Editing a nanobody against a flavin reductase-like protein

The target was a flavin reductase like domain-containing protein from the Terrabacteria group.

Target sequence: MDLTAFFTMSYGLYVVSSEADGLKAGCIINTATQVTAEPPRMMVAVHKDNVTADVIARAGKFAVTAIDKTADMPYIGNFGFRSSNTFDKFEKYGEERTGNGCPYSPQHICAVFSCDLIETVDVGTHYLFIGDVVEAERVSDEEPLTYSYYHSTLKGKTPPKASSYQA

Starting nanobody, numbered sequentially along the chain: EVQLVESGGGLVQPGGSLTLSCAASGFTLSDYDMAWYRQAPGKKRELVAGIFIGGDTFYDDSVKGRFTISRDNAKNSVYLQMNSLRAEDTAVYYCARDVDGIFSDGPFVWGQGTLVTVSS

In silico complex, binder last:
């Protein structure tokens, strides 16, 4: 198997978020995509051990925000390093709500998607959460942050081998 | 095969200093974001500090200005310099590697931890 073939895949950078039983959760993923246009449906892949996966499953809904190029490493660290179990990740950058009641952070994003969960597929290390997109809004003209830009420009490093996308 | 081994913990008086080390094996350290987490008795594991591949750092507010995370890619090691230690810093400290190349709220590869006790 030639693992370098996976380097041809393109990804954005997103926060996926939800709330269940008073616990707000959110994490950074690159594995979000639209899967159908009519009806509009999205999927996100979230590792089973991530707190956000449990919260999405319990809530039956999730929000996806497309991170834009105004984001910096402190922003990424807030959603990437902190644990939803011990810290309110929405405190510093603000909290808004989608029409279906999901929390999201309004700063450093160019789009918001609100999803009702319709199916969960167990693919081993991850769940695939598939949702009906019930709201979609472009919230700024800022350019979306891509996974490639994140690694090459924000981190100042050649993007890692795409093996991280296989898990 | 992938292993993280923490060392350098111990008993220290308030106001003291310790340096924690995390020896990595089974992977190339420079390809991964790394972090230190801690777990105090009866509490959940929480972030202390993170270091991105490019060298940028991130600190929990409770340790900002007192703790410094660093890495030495040649030695395949991550360090946590802890100064001005307080009783509330008492915890088991864990080194963590991200799994997917994007640090998020888990999953991580964890070490076994090293105990730091700050007591007079």
């Amino acid at each position: 198997m030639d693992l370098t073939a996976f380097f041809t895949m393109s990804y954005g950078l997103y926060v996926v978020s939800s709330e269940a039983d008073g616990l707000k959760a959110g994490c950074i993923i690159n594995t979000a995509t639209q899967v159908t246009a009519e009806p509009p449906r999205m999927m996100v892949a979230v590792h089973k051990d991530n707190v956000t996966a449990d919260v999405i499953a319990r809530a039956g809904k999730f929000a996806v925000t497309a991170i834009d190029k105004t984001a910096d490493m402190p922003y990424i660290g807030n959603f990437g390093f902190r644990s939803s179990n011990t810290f309110d990740k929405f405190e510093k950058y603000g909290e808004e709500r989608t029409g279906n009641g999901c929390p999201y952070s309004p700063q450093h994003i160019c789009a918001v998607f609100s999803c009702d969960l319709i199916e969960t597929v167990d693919v081993g290390t991850h769940y695939l959460f598939i949702g009906d997109v019930v709201e979609a809004e472009r919230v700024s003209d800022e350019e979306p942050l891509t996974y490639s830009y994140y690694h090459s420009t924000l981190k100042g490093k050649t993007p890692p081998k795409a093996s991280s996308y296989q898990a | 095969e992938v292993q993280l081994v923490e060392s350098g913990g111990g008993l220290v008086q308030p106001g003291g200093s310790l340096t924690l080390s995390c020896a990595a094996s089974g992977f190339t350290l420079s390809d991964y974001d790394m972090a230190w987490y801690r777990q105090a008795p009866g509490k959940k594991r929480e972030l202390v500090a993170g270091i991105f591949i490019g060298g940028d750092t991130f600190y929990d507010d409770s340790v900002k200005g007192r703790f410094t995370i660093s890495r030495d890619n040649a030695k395949n090691s991550v360090y946590l310099q802890m100064n001005s230690l307080r009783a509330e810093d008492t915890a088991v400290y864990y080194c963590a590697r991200d799994v997917d190349g994007i640090f998020s709220d888990g999953p991580f590869v964890w070490g076994q931890g090293t105990l730091v006790t700050v007591s007079s």

All structures and binding effects here were computed, and it would take experiments to confirm them.

The first variant carried G50→V + D56→V in the binder's CDR2, and it ranked lower than the starting design, which remained the template. V50 pressed against target F81, which glycine had only grazed, while V56 kept the contact with target M73 and added K155. Although binder F103 gained target Y147, binder A35 lost F81 and binder F52 lost I76 and G77. The valines may have disturbed neighbouring packing, but their effects could not be separated.

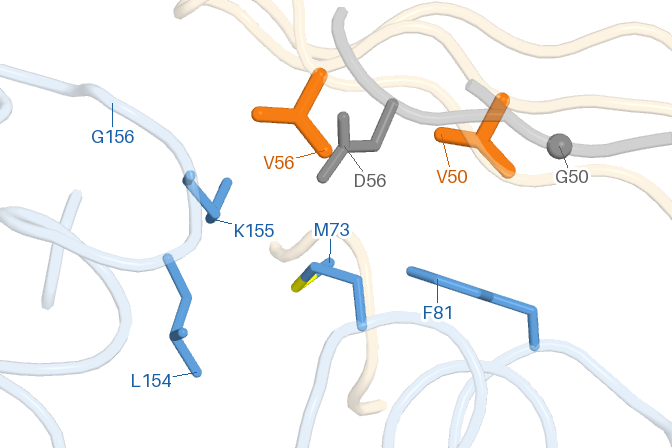
G50→V + D56→V near target M73, F81 and K155, with old side chains in gray, new ones in orange and target residues in blue. Each close-up shows one of several predicted models, with close polar atoms joined by dashes; only those that persist from model to model count as bonds in the text.

With F58→D in CDR2, the modelled interface deteriorated. The phenylalanine had covered target P74, G77, N78, F81 and R82. Aspartate kept G77 and formed a salt bridge to R82, but binder D60 lost its own bridge to that arginine. In effect, a broad aromatic contact seems to have been spent on relocating a charge pair, and new packing by binder F103 did not make up for it.

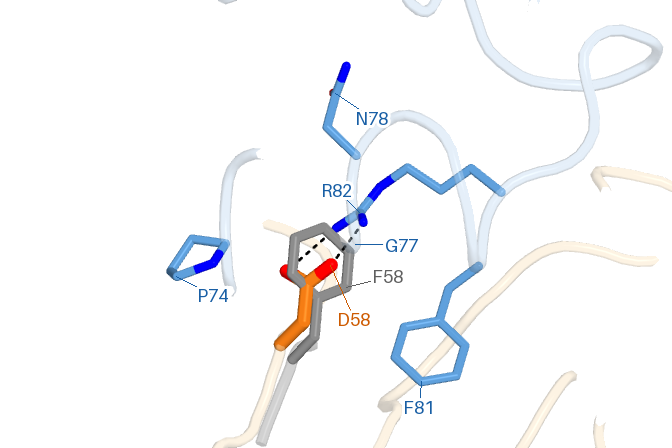
F58→D beside target P74, G77, N78, F81 and R82.

G50→S was predicted to bind much worse. The binder's glycine had sat at the edge of target F81, and with serine the complex could not be modelled reliably, leaving no new contacts to inspect. A plausible reading is that there was little room here, particularly for a hydroxyl needing a hydrogen-bond partner.

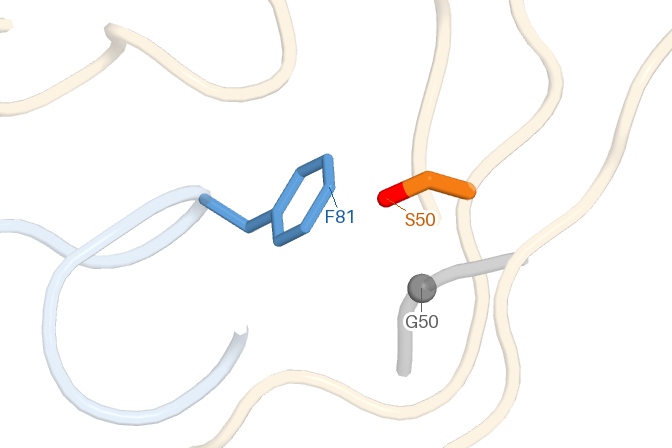
G50→S beside target F81.

The CDR2 pair F52→L + G54→D ranked far lower. Binder F52 had lain against target M73, I76, G77, F81 and K155, while G54 had just brushed K155. Leucine is hydrophobic but lacks the flat ring, so it may have fitted that patch poorly. No dependable binding geometry emerged, and either edit could have been responsible.

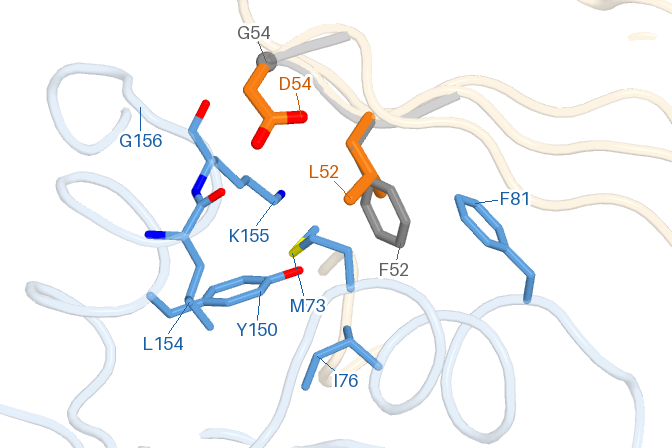
F52→L + G54→D laid onto the template's pose, near target M73, I76, F81 and K155.

When F52→V was made alone, the modelled interface deteriorated sharply. The nanobody again had no well-defined placement, and this time the loss could be assigned to position 52. Valine was probably too short to span the target surface from M73 to F81 and K155 as the ring had.

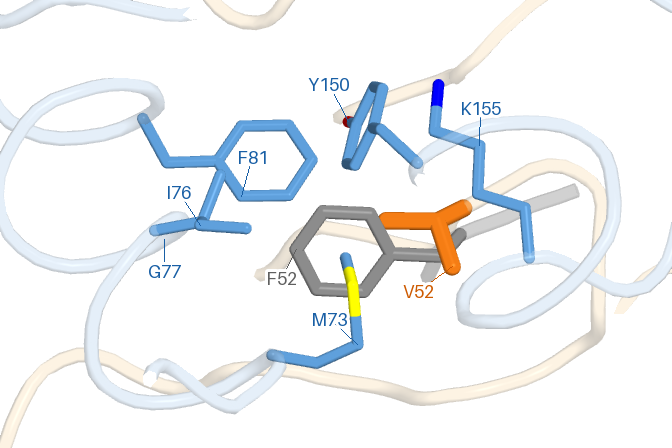
F52→V among target M73, I76, G77, F81 and K155.

F52→I + F103→K, spanning CDR2 and CDR3, was predicted to bind far worse. Both binder phenylalanines had rested on target F81, and without them the binding mode was uncertain. Isoleucine may have shared valine's shortcoming, and lysine brought a charge to a nonpolar contact, though its separate cost was unknown.

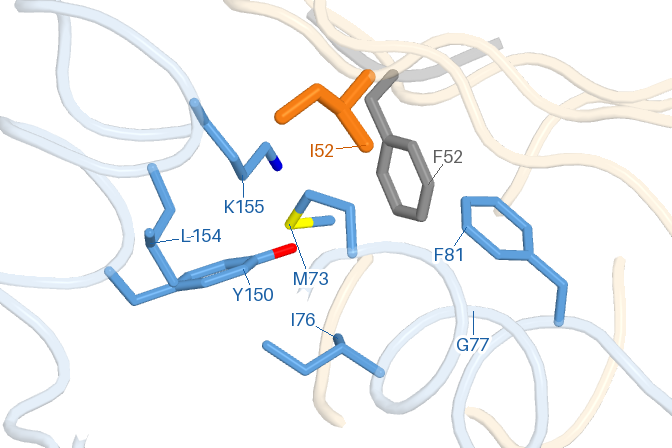
F52→I among target M73, I76, G77, F81 and K155.

The G54→I variant ranked lower. Isoleucine turned a glancing contact with target K155 into real packing, but binder F52 came away from target G77. The added bulk, or the loss of glycine's backbone freedom, may have nudged CDR2 out of its better fit.

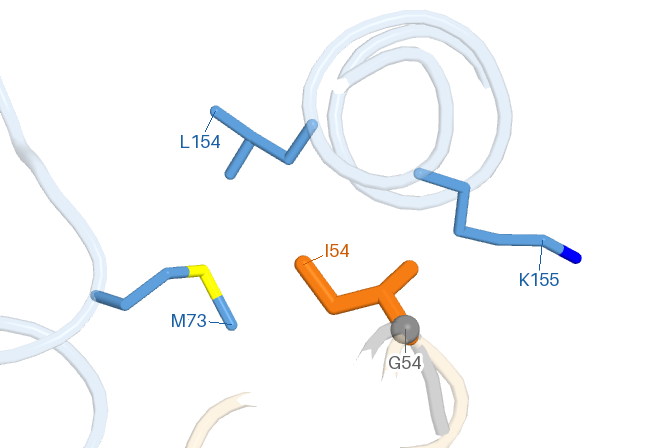
G54→I near target M73, L154 and K155.

For G50→R + D56→S, predicted binding was much worse, and no trustworthy complex was obtained. The edits put a long, charged side chain where glycine had bordered target F81 and shortened the residue that had touched target M73. Crowding at binder position 50 would fit the valine and serine results too, although arginine was not tested alone.

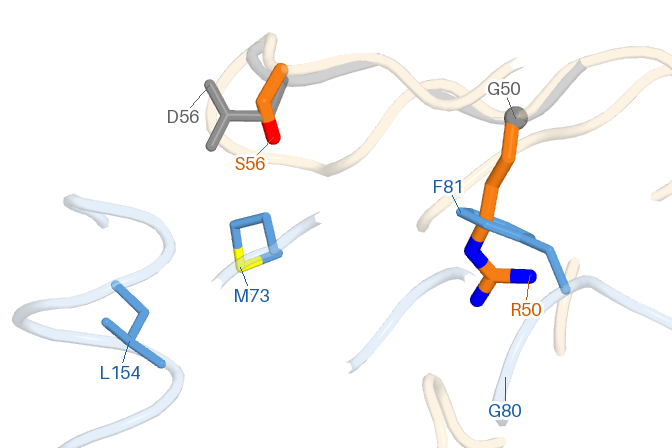
G50→R + D56→S laid onto the template's pose, near target M73, G80 and F81.

With I53→T + V99→K, the modelled interface improved, and this variant became the template. In CDR3, V99 had made no consistent target contact, whereas K99 lay against target H47 and formed a salt bridge with D49. Binder P107 also picked up D49. In CDR2, T53 gave up isoleucine's packing on target K157 and only skimmed K155. The lysine looked the likelier contributor, since its long chain carried a positive charge to an acidic target residue, but this variant alone could not establish that.

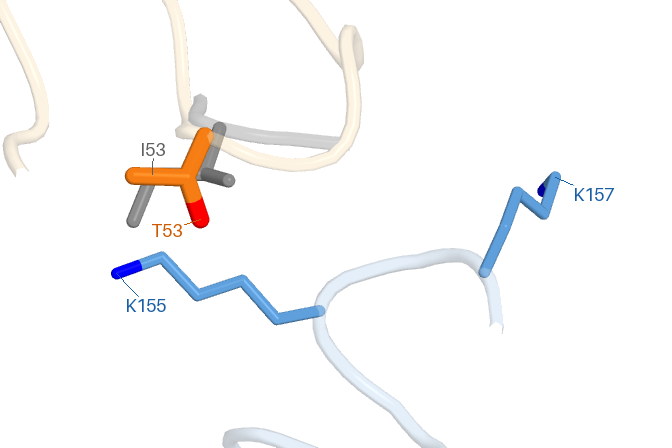
I53→T near target K155 and K157.

P107→A in CDR3 was predicted to bind better and was carried forward into the template. Proline had contacted target D49, and alanine reached both D49 and N50. Elsewhere, binder D105 gained a backbone hydrogen bond to target N50, binder Y37 gained a hydrogen bond to the backbone of target S83, and binder D100 settled against target H47. Removing proline's ring constraint probably let the loop sit more closely on this polar surface.

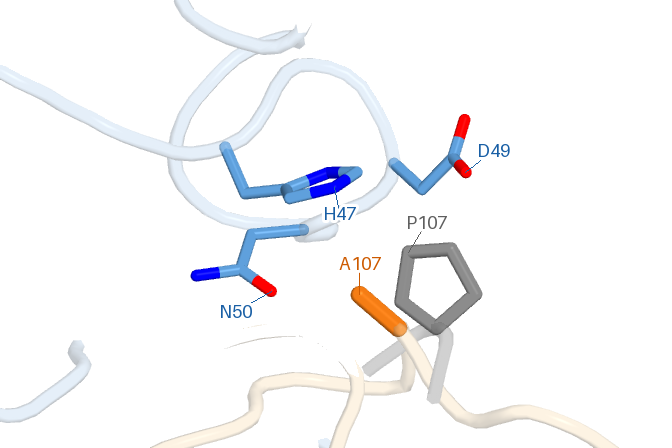
P107→A near target H47, D49 and N50.

F58→D, repeated on the updated template, ranked lower. The aspartate touched target G77 and F81 and paired with R82, but the ring's contacts with P74 and N78 were gone. Binder D60 again lost its bridge to R82, and binder K99 slipped off target H47. The two aspartates appeared to compete for one arginine.

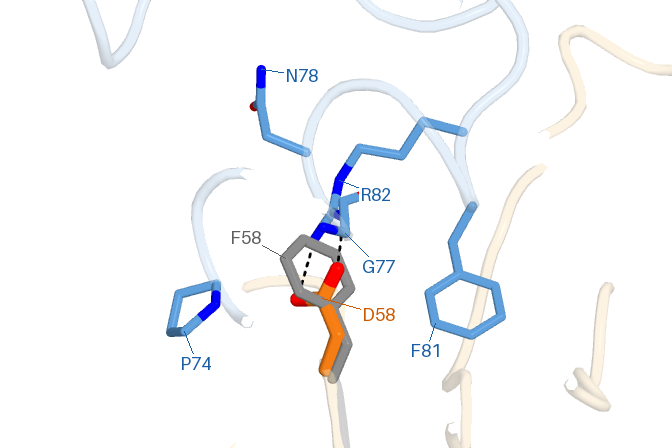
F58→D with target P74, G77, N78, F81 and R82.

After D31→M + G106→Y, the modelled interface deteriorated greatly. Position 31 in CDR1 had no lasting target contact with either side chain. In CDR3, G106 had lightly touched target D49 and S83, while tyrosine packed against D49, V51 and S83 and hydrogen-bonded to S83. However, binder Y37 lost its bond to the S83 backbone, and binder D105 lost its bonds to the backbones of target V51 and T52. The tyrosine may have displaced interactions worth more than those it made, though an indirect effect of M31 could not be excluded.

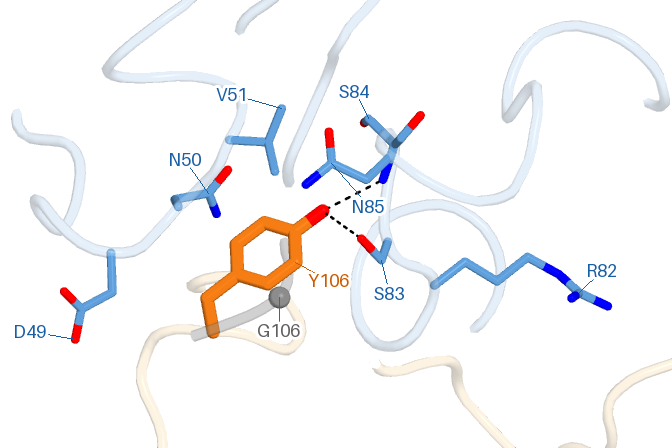
G106→Y near target D49, V51 and S83.

The combination F58→D + K99→V ranked far lower. D58 once more took target R82 from binder D60. Valine at 99 lost the salt bridge to target D49 and hardly reached H47, and the links from binder Y37 to target S83 and binder A107 to target N50 also went. Because F58→D alone had cost less on the same template, this supported a real contribution from K99.

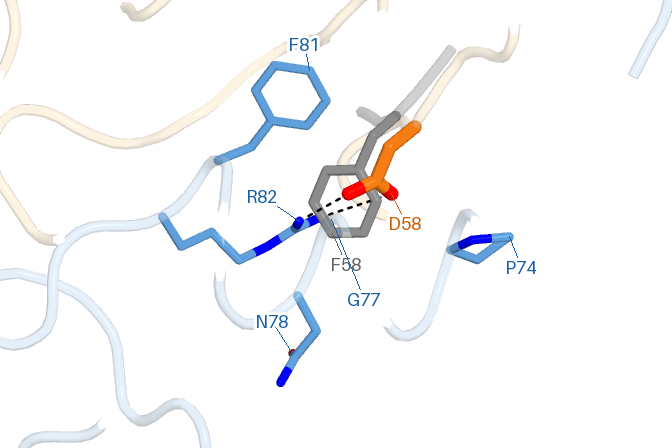
The F58→D edit near target P74, G77, N78, F81 and R82.

T53→P + F58→D was predicted to bind much worse. In the current template, binder T53 hydrogen-bonded to target K155 and touched K157, whereas proline only packed against K155. Binder F52 lost K155, Y37 lost its bond to target S83, and D58 again replaced D60 at target R82. The drop exceeded that for F58→D alone, suggesting that proline's rigid backbone or missing hydroxyl added a penalty.

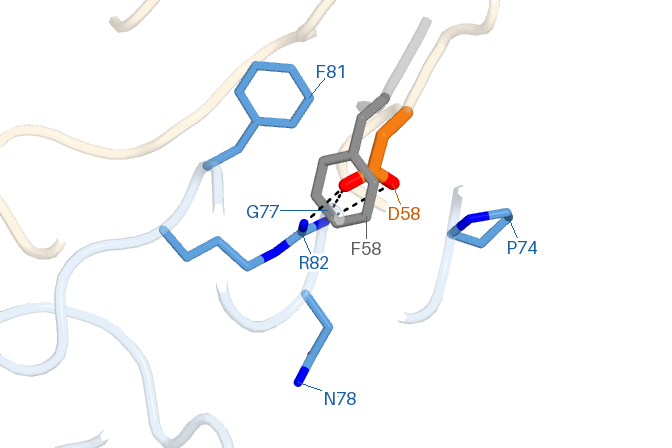
Target P74, G77, N78, F81 and R82 around the F58→D edit.

M34→N in CDR1 left the ranking essentially unchanged, so the template kept methionine. Both side chains made only marginal contact with target F81. Binder D100 lost its packing on target H47, apparently at little cost.

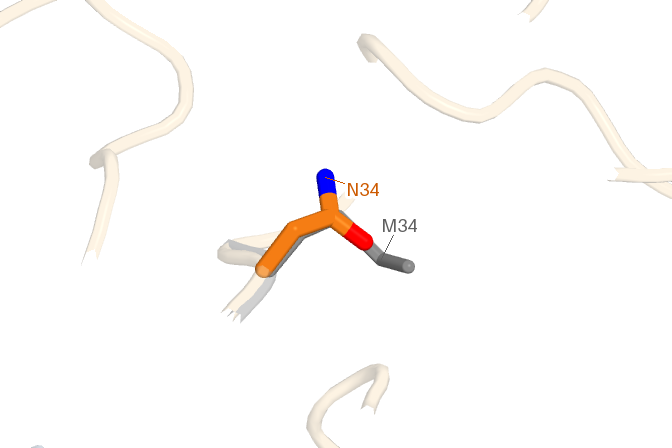
M34→N, with no target residue close enough to be drawn.

D56→E was predicted to bind about as well as the template and was not adopted. Either acidic side chain leaned on target M73, so the extra methylene seemed to be tolerated without finding anything new.

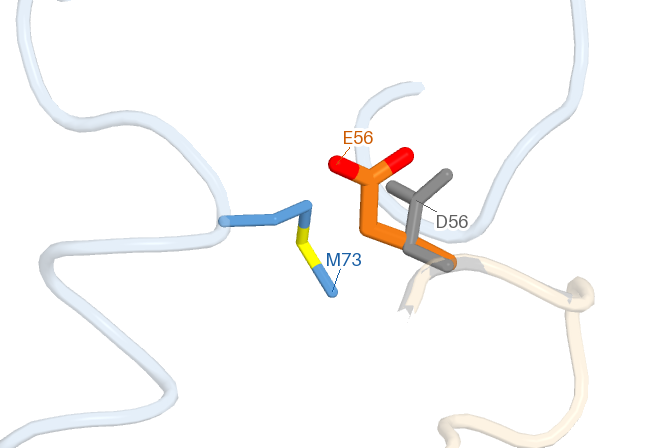
D56→E beside target M73.

The variant F52→I + D100→L ranked far lower. I52 retained only a faint touch on target F81 out of the ring's whole patch, and L100 in CDR3 stayed on target H47 but lost aspartate's hydrogen bond to H126. The nanobody shifted, with CDR3 making new contacts to target F81 and R82 as binder D33 and A35 left F81 and D33 lost its salt bridge to K155. This matched the other replacements of F52, although L100 may have contributed.

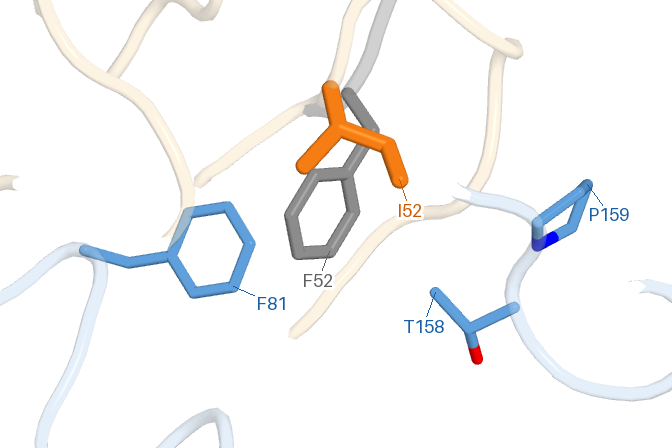
F52→I with the old binder laid onto the new pose, near target F81, T158 and P159.

The best design overall carried I53→T + V99→K + P107→A. It ranked far higher than the start, and its interface was predicted with confidence.

Final sequence: EVQLVESGGGLVQPGGSLTLSCAASGFTLSDYDMAWYRQAPGKKRELVAGIFTGGDTFYDDSVKGRFTISRDNAKNSVYLQMNSLRAEDTAVYYCARDKDGIFSDGAFVWGQGTLVTVSS

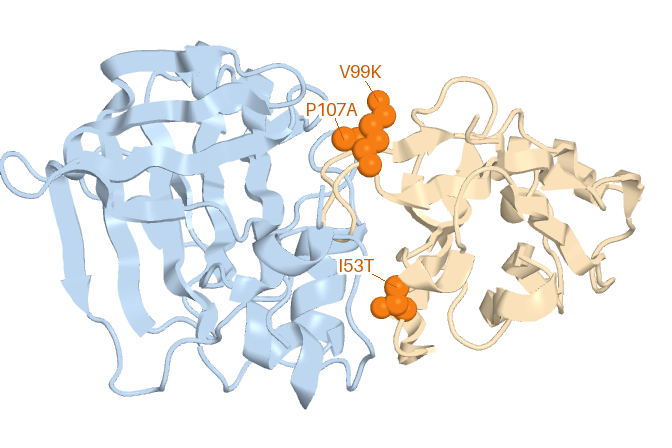
The whole final complex, with the target in pale blue, the binder in pale orange and side chains that differ from the start as orange spheres.

Taken together, the predictions favored phenylalanines at binder positions 52 and 58, covering the target's helical surface from M73 to F81, with binder A35 and L47 also surrounding F81. Binder I102 and F103 added nonpolar packing around target Y150. Around this centre, the favored design paired complementary charges: binder D33 with target K155, D60 with R82, D105 with K89 and K99 with D49, of which only position 99 was edited directly. A small alanine at binder 107 suited the target's D49 and N50 loop, apparently by helping binder D105 and Y37 make their hydrogen bonds.

The predictions argued against aliphatic replacements for binder F52, an aspartate at 58 competing with D60, and probably proline at 53. They also favored keeping glycine at 50 and 54, and less certainly at 106, since larger residues there could gain contacts of their own while their neighbours lost theirs. Asparagine at 34 and glutamate at 56 were tolerated but offered no predicted gain.